Researcher: The target is a bacterial OmpA-like domain-containing protein: MRWFSKTDLGSTFAKDCHVLLYGVFFDFNKATLKPESDSVLDKVAAMLKTDASIKAEVEGHTDNVGGDDYNLKLSDTRAASVRNWLVQHGIDAARLTSKGYGKSRPVADNGTDAGRARNRRVKLAKLSCKP

The starting antibody Fv, numbered sequentially along each chain, is: VH: EVQLVESGGGLVKPGGSLKLSCAASGFTLNTYFMSWVRQTPEKRLEWVAMIFHYGSSKYYPDSVKGRFTISRDNAKNTLYLQMSSLRSEDTAMYYCARSTVEIPFDYWGQGTLVTVSS VL: DIQMTQSPASQSASLGESVTITCLASQTVSSMLAWYQQKPGKSPQLLIYAASKLMDGVPSRFSGSGSGTKFSFKISSLQAEDFVSYYCQQDYSFPYTFGGGTKLEIK

A model of the two together, with the target as the first chain:
């Protein structure tokens, strides 16, 4: 089940300089985007088109299951898939980078199914963001 | 058809530098992890560098860290290895190779020979 | 670093026989182990990945098994073209490391 924020995607990104992309889905151990991801990715593309000056990094993250280097490669490939989707849907390639972080940055308890599900995430981060 | 073609090898003195190139065709370089793997005269294989899809991460074994730099030019579909402070133990056939998350080095180039000798 | 100990270093055999090559890892590599064939004067060719999965076009006489630290590679019914060199490689953890190789020679 996707968690729905009361905060608009664009306003969260503007305020925090990053946003979790709830609704980006992959099959187990795959980097191919599931079509259910189109809804959130259309919104991300629209947000980036509204302000052409934004440069951003797509970040991939995993839970703690599997080896460190495997998770680095998987998360990096997943981040690249999201970046490539955005480029194919009208975002200038020069505005986007991507990077996998593997399991190094948990946001929830890896000891539970629910926590691991929250750690398996894609994040969009504004480059050169200042508080 | 997938092709990887290495070039830039040659004879160099210890302490010298060389830059190797690997031209890719038949596929888009940025959809793969790219590596350099070398084979010594004793036929031992040694992985020496990997670069991630958009250059976000680069990895090296301790034997070459600080002396070798892997890079890619996606516009030219070309992989590079800048080698400096070369030693006699760096003498080897240097191959470029591609991989994915699931499949390790599924395609290798033909290799380019580097000889480090006085 | 994960050390890969490959044995034997060389093996003599006759056409039609079967041979087994072993690779031992100094610590677990899960199932992330590959086997390569190298013909003289050529670059290595991937035959098997994930310990047991054959690459497309690889004859069924080649097989792999194992997990954790011990892995086996078997060639059944040896053909003349099989008398070349073989290498294992772990892709579980950086730095990626190879076994020392096995040269298979016709008797």
């Amino acid at each position: 089940m996707r968690w729905f924020s009361k905060t608009d995607l664009g306003s969260t990104f503007a305020k925090d300089c990053h946003v979790l992309l709830y609704g980006v889905f992959f099959d187990f151990n795959k980097a191919t985007l599931k079509p259910e991801s189109d809804s959130v990715l259309d919104k991300v593309a629209a947000m980036l088109k509204t302000d052409a000056s934004i440069k951003a990094e797509v970040e991939g993250h995993t839970d703690n299951v599997g080896g460190d280097d495997y998770n680095l490669k998987l998360s990096d490939t997943r981040a690249a898939s999201v970046r490539n989707w955005l480029v194919q849907h009208g975002i200038d390639a020069a505005r986007l980078t991507s990077k996998g972080y593997g399991k190094s940055r948990p946001v929830a308890d890896n000891g539970t199914d629910a926590g691991r599900a929250r750690n398996r995430r894609v994040k969009l981060a504004k480059l050169s963001c200042k508080p | 058809e997938v092709q990887l073609v290495e070039s830039g090898g040659g004879l160099v003195k210890p302490g010298g530098s060389l830059k190797l190139s690997c031209a890719a065709s038949g596929f888009t370089l940025n959809t793969y992890f790219m590596s350099w793997v070398r084979q010594t005269p004793e036929k031992r294989l040694e992985w020496v560098a990997m670069i991630f899809h958009y250059g976000s991460s680069k990895y090296y074994p301790d034997s070459v860290k600080g002396r070798f730099t892997i890079s890619r030019d996606n516009a030219k579909n070309t992989l590079y290895l800048q080698m400096s402070s070369l030693r006699s133990e760096d003498t080897a056939m240097y191959y470029c190779a591609r991989s994915t998350v699931e499949i390790p080095f599924d395609y290798w180039g033909q290799g380019t020979l580097v000889t480090v000798s006085s | 670093d994960i050390q890969m100990t490959q044995s034997p270093a060389s093996q003599s055999a006759s056409l039609g026989e079967s041979v087994t090559i072993t690779c031992l890892a100094s610590q677990t590599v899960s199932s992330m182990l590959a086997w390569y064939q190298q013909k003289p004067g050529k670059s290595p060719q991937l035959l098997i990945y994930a310990a047991s999965k054959l690459m497309d076009g690889v004859p069924s006489r080649f097989s792999g098994s194992g997990s954790g630290t011990k892995f086996s590679f078997k060639i059944s019914s040896l053909q003349a073209e099989d008398f070349v060199s073989y290498y294992c490689q772990q892709d579980y953890s950086f730095p990626y490391t190879f076994g020392g190789g096995t040269k298979l020679e016709i008797k």

Modeller: Every structure and every effect on binding here is predicted by computer, not measured.

Researcher: What does the first step, HC F33E with LC M32I, do?

Modeller: The design is expected to be a much weaker binder, so the starting sequence stays. HC Phe33 lay against target Lys73, and LC Met32 grazed target Tyr70; now no binding position is predicted reliably. Glutamate could pair with lysine, but may be a poor substitute for a ring beside its hydrocarbon stem. Either replacement could be responsible.

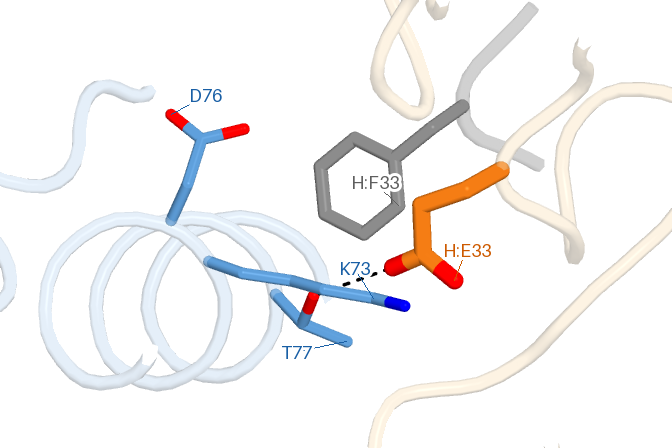
HC F33E is shown near target Lys73, Asp76 and Thr77, with the old side chain gray, the new one orange and target residues blue. Throughout, dashed lines are the polar contacts of just the one model drawn; the text counts only contacts that most of the models share.

Researcher: And HC F52H with HC V101L?

Modeller: We expect a much weaker binder, and both are dropped. HC Phe52 rested against target Leu72, Lys73 and Asp76, and HC Val101 against target Tyr70, Lys73 and Leu74. The new placement is uncertain. Histidine is more polar and leucine larger, so either might disturb the fit.

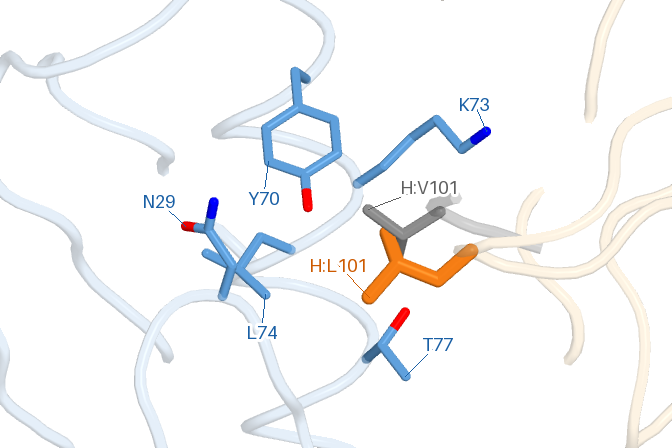
HC V101L is shown with target Tyr70, Lys73 and Leu74.

Researcher: What about LC Y92H?

Modeller: It is expected to be an equally strong binder, roughly, and is not kept. The tyrosine only brushed target Gly67 and Asp69, and histidine still brushes Asp69, suggesting that little depends on this ring.

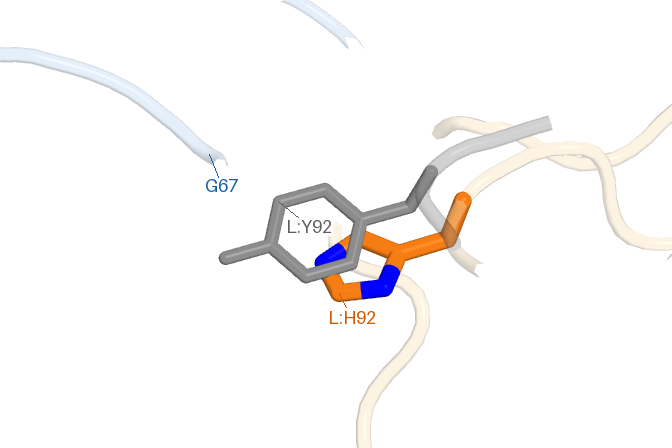
LC Y92H is shown with target Gly67.

Researcher: How does HC F52D with HC S56R fare?

Modeller: A much weaker binder is expected, so neither stays. HC Ser56 hydrogen-bonded to target Asp76 and touched target Lys99, beside the patch covered by HC Phe52. With two new charges there, the model finds no convincing arrangement. This step cannot separate their effects.

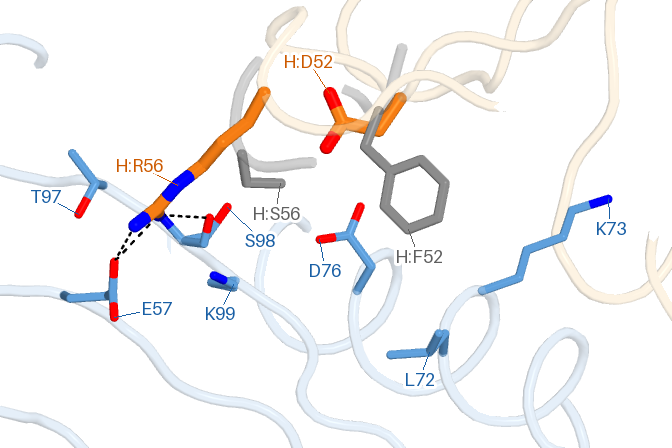
HC S56R and HC F52D are shown with target Leu72, Lys73, Asp76 and Lys99.

Researcher: And HC F52D alone?

Modeller: That too is expected to be a much weaker binder and is discarded. This replacement alone is enough to leave the complex unresolved. Aspartate probably fails to cover target Leu72 and the stem of Lys73, while bringing negative charge near target Asp76.

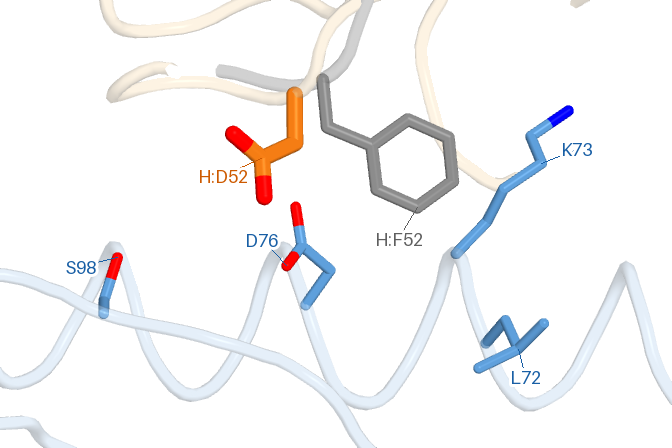
HC F52D is shown with target Leu72, Lys73 and Asp76.

Researcher: What happens with HC S57Q?

Modeller: Predicted binding is about unchanged, so serine stays. It hardly reached target Lys99, whereas the longer glutamine lies against that residue and hydrogen-bonds to target Asp76 and the backbone of target Gly100. Meanwhile, HC Tyr54 loses contact with target Ala80. That loss, or the cost of taking polar groups out of water, may offset the new bonds.

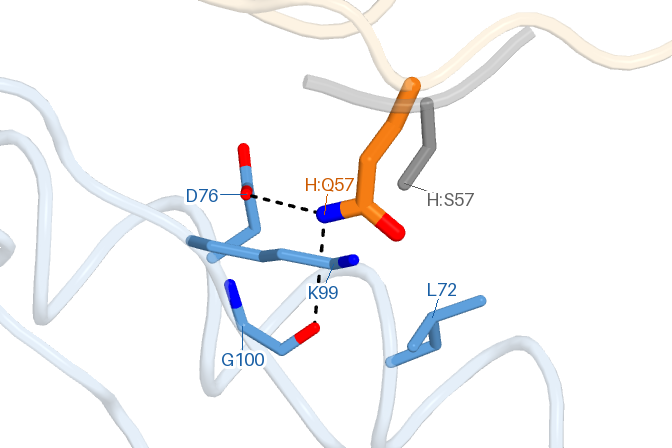
HC S57Q is shown with target Asp76, Lys99 and Gly100.

Researcher: Next is HC F33G with LC S93F.

Modeller: This pair is expected to give a much weaker binder and is set aside. Glycine removes the side chain that met target Lys73, and phenylalanine removes the hydroxyl that bonded to target Asp69. No dependable complex emerges, and either loss might be why.

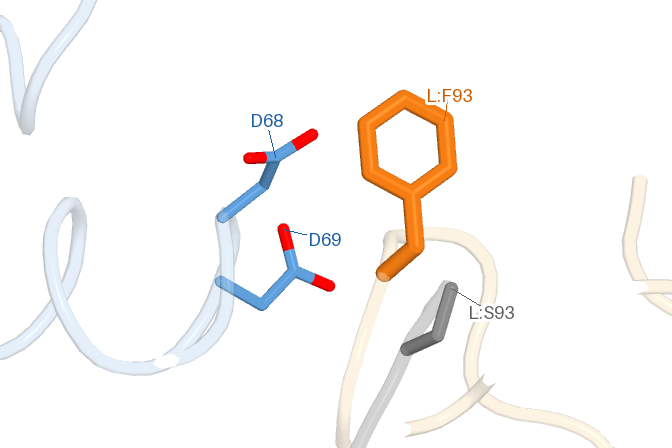
LC S93F is shown with target Asp68 and Asp69.

Researcher: What about LC S93T?

Modeller: We expect a similarly strong binder, and serine remains. Threonine also has a hydroxyl and preserves the hydrogen bond to target Asp69; its extra methyl seems to add little.

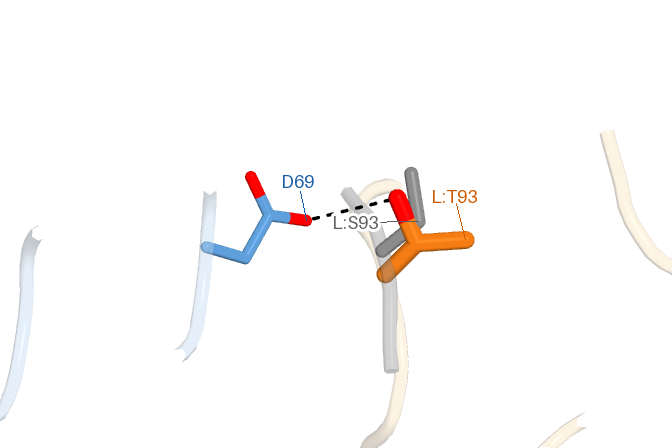
LC S93T is shown with target Asp69.

Researcher: And HC Y54F?

Modeller: It is expected to be a stronger binder and becomes the best design so far. The ring still sits against target Ala80 and Arg83, but without its hydroxyl it loses hydrogen bonds to target Arg83 and Asn84. HC Asn30 now bonds to Asn84 instead. The ring may be the useful part here, with a neighbour better placed to supply the polar contact.

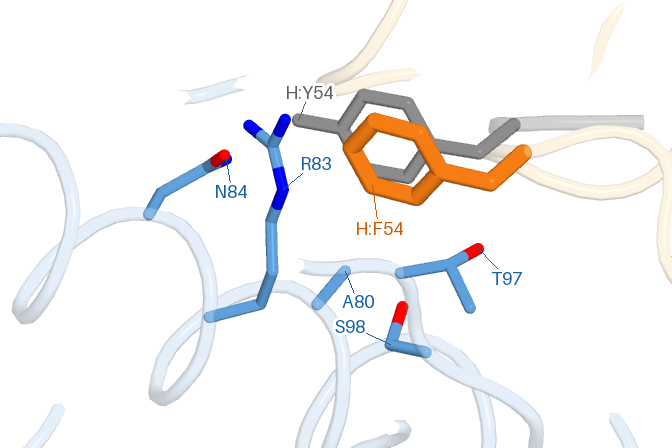
HC Y54F is shown with target Ala80, Arg83 and Asn84.

Researcher: With that carried forward, what does LC F94T do?

Modeller: The expected binding strength hardly moves, so it is not adopted. LC Phe94 lay against target Asp69 and bonded to it through its backbone; threonine only skims it. However, LC Tyr96 gains contact and a hydrogen bond with Asp69, and HC Met50 meets target Lys73, which may compensate.

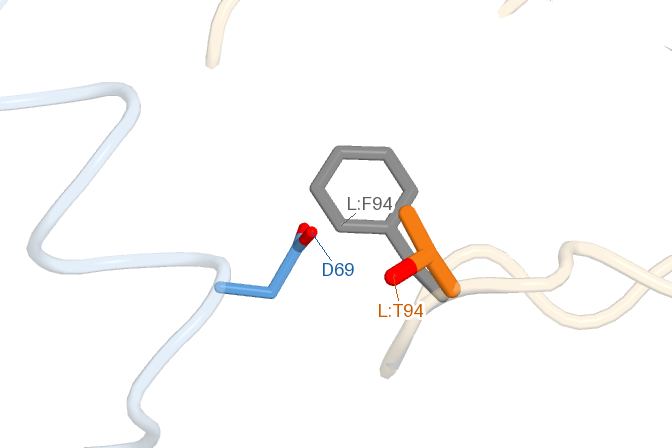
LC F94T is shown with target Asp69.

Researcher: How about HC F33L?

Modeller: A comparable binder is expected, and phenylalanine stays. Leucine lies against target Lys73 as the ring did, suggesting that this position needs nonpolar bulk more than aromaticity.

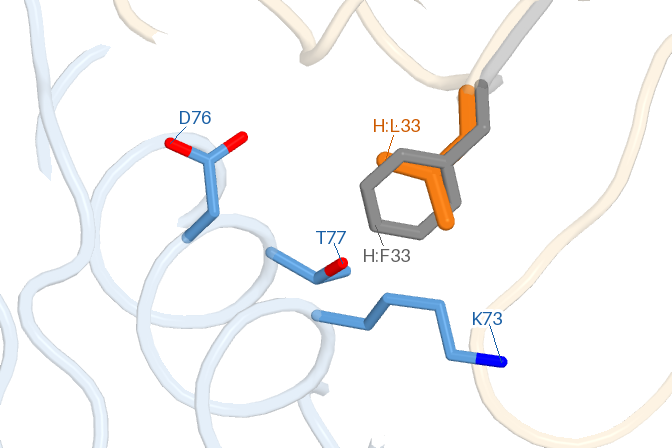
HC F33L is shown with target Lys73, Asp76 and Thr77.

Researcher: And HC Y59N?

Modeller: It is expected to be neither a stronger nor a weaker binder, and is left out. Tyrosine just grazed target Leu72, and the shorter asparagine makes no lasting contact. That light touch appears dispensable.

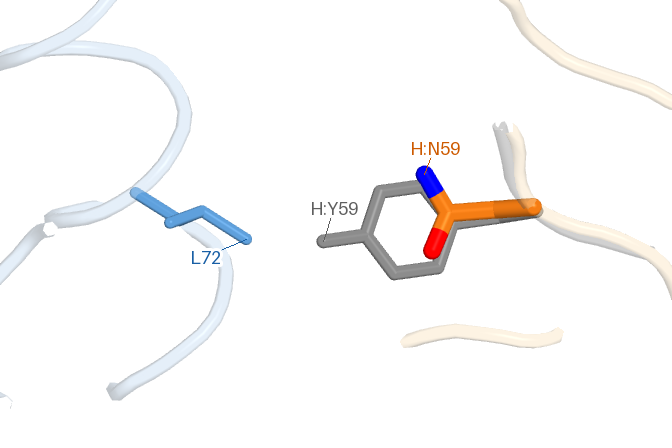
HC Y59N is shown with target Leu72.

Researcher: What comes of HC T31Q?

Modeller: We expect a stronger binder, making this the best design so far. Glutamine is longer and offers an amide, yet like threonine it only brushes target Asn84. The contacts do not explain the gain.

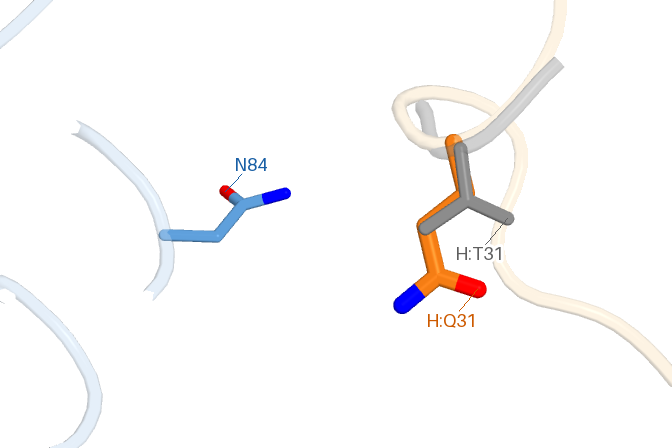
HC T31Q is shown with target Asn84.

Researcher: What if HC L29F and HC Y59T are added?

Modeller: The result is expected to be a stronger binder, and both join the best design so far. Neither leucine nor phenylalanine at HC position 29 has a lasting target contact, and HC Thr59 gives up the faint touch on target Leu72. Elsewhere, LC Phe94 gains contact with target Lys73. The loops may settle differently, but neither replacement can take the credit alone.

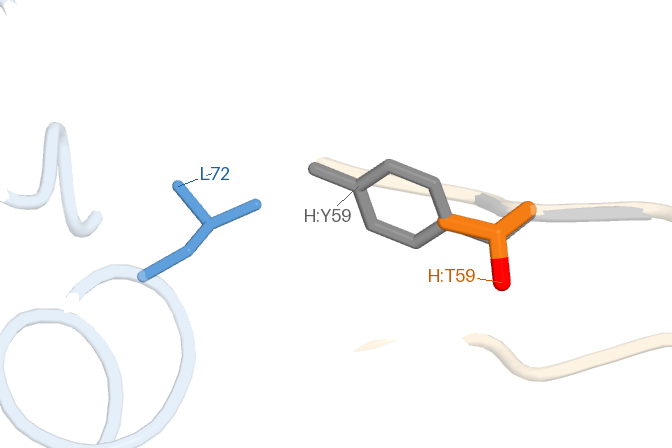
HC Y59T is shown with target Leu72.

Researcher: And HC F52P with HC V101N?

Modeller: A much weaker binder is expected, so neither is retained. The antibody is placed differently. HC Pro52 only skims target Lys73 and Thr77, where phenylalanine covered target Leu72, Lys73 and Asp76. HC Asn101 keeps valine's contact with target Tyr70 but leaves Lys73, meeting target Phe28 and Asn29 and hydrogen-bonding to target Asn29, Asn71 and the Val65 backbone. These bonds apparently cannot make up for the lost nonpolar fit, though the two replacements' effects are entangled.

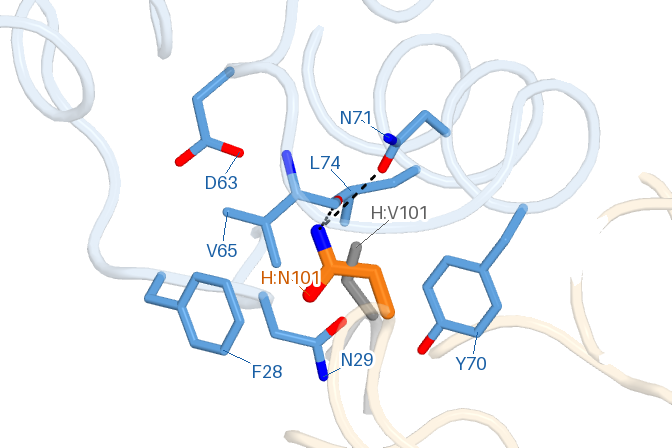
HC V101N is shown with target Phe28, Asn29, Val65, Tyr70 and Asn71, with the old binder overlaid on the new pose.

Researcher: Which design is best overall?

Modeller: The one carrying HC L29F, T31Q, Y54F and Y59T. It is expected to be a much stronger binder than the start, and its interface is predicted with confidence.

Its sequence is: VH: EVQLVESGGGLVKPGGSLKLSCAASGFTFNQYFMSWVRQTPEKRLEWVAMIFHFGSSKTYPDSVKGRFTISRDNAKNTLYLQMSSLRSEDTAMYYCARSTVEIPFDYWGQGTLVTVSS VL: DIQMTQSPASQSASLGESVTITCLASQTVSSMLAWYQQKPGKSPQLLIYAASKLMDGVPSRFSGSGSGTKFSFKISSLQAEDFVSYYCQQDYSFPYTFGGGTKLEIK

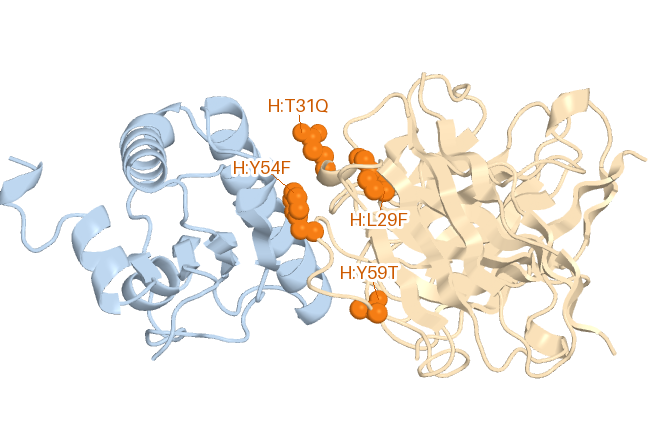
The whole final complex is shown with the target pale blue, the binder pale orange and side chains that differ from the start as orange spheres.

Researcher: What does this target want from a binder?

Modeller: The predictions favor nonpolar cover along the target helix from Asp69 to Asn84, especially around Lys73. That means phenylalanine at HC 52, phenylalanine or leucine at HC 33, and phenylalanine over tyrosine at HC 54, against target Ala80 and Arg83. HC Val101 is worth keeping against target Tyr70 and Lys73, though it was never changed alone.

Polar contacts surround this cover: HC His53 bonds to target Asp76 and Thr77, HC Asn30 to target Asn84, LC Tyr96 to target Lys73, and the LC Phe94 backbone to target Asp69. LC 92, 93 and 94 and HC 57 and 59 each tolerate some change, with serine or threonine suiting LC 93.

The predictions argue against aspartate at HC 52 and, less conclusively because those changes came in pairs, against other losses of nonpolar bulk at HC 33 or 52. They also caution against choosing a replacement merely because it adds hydrogen bonds.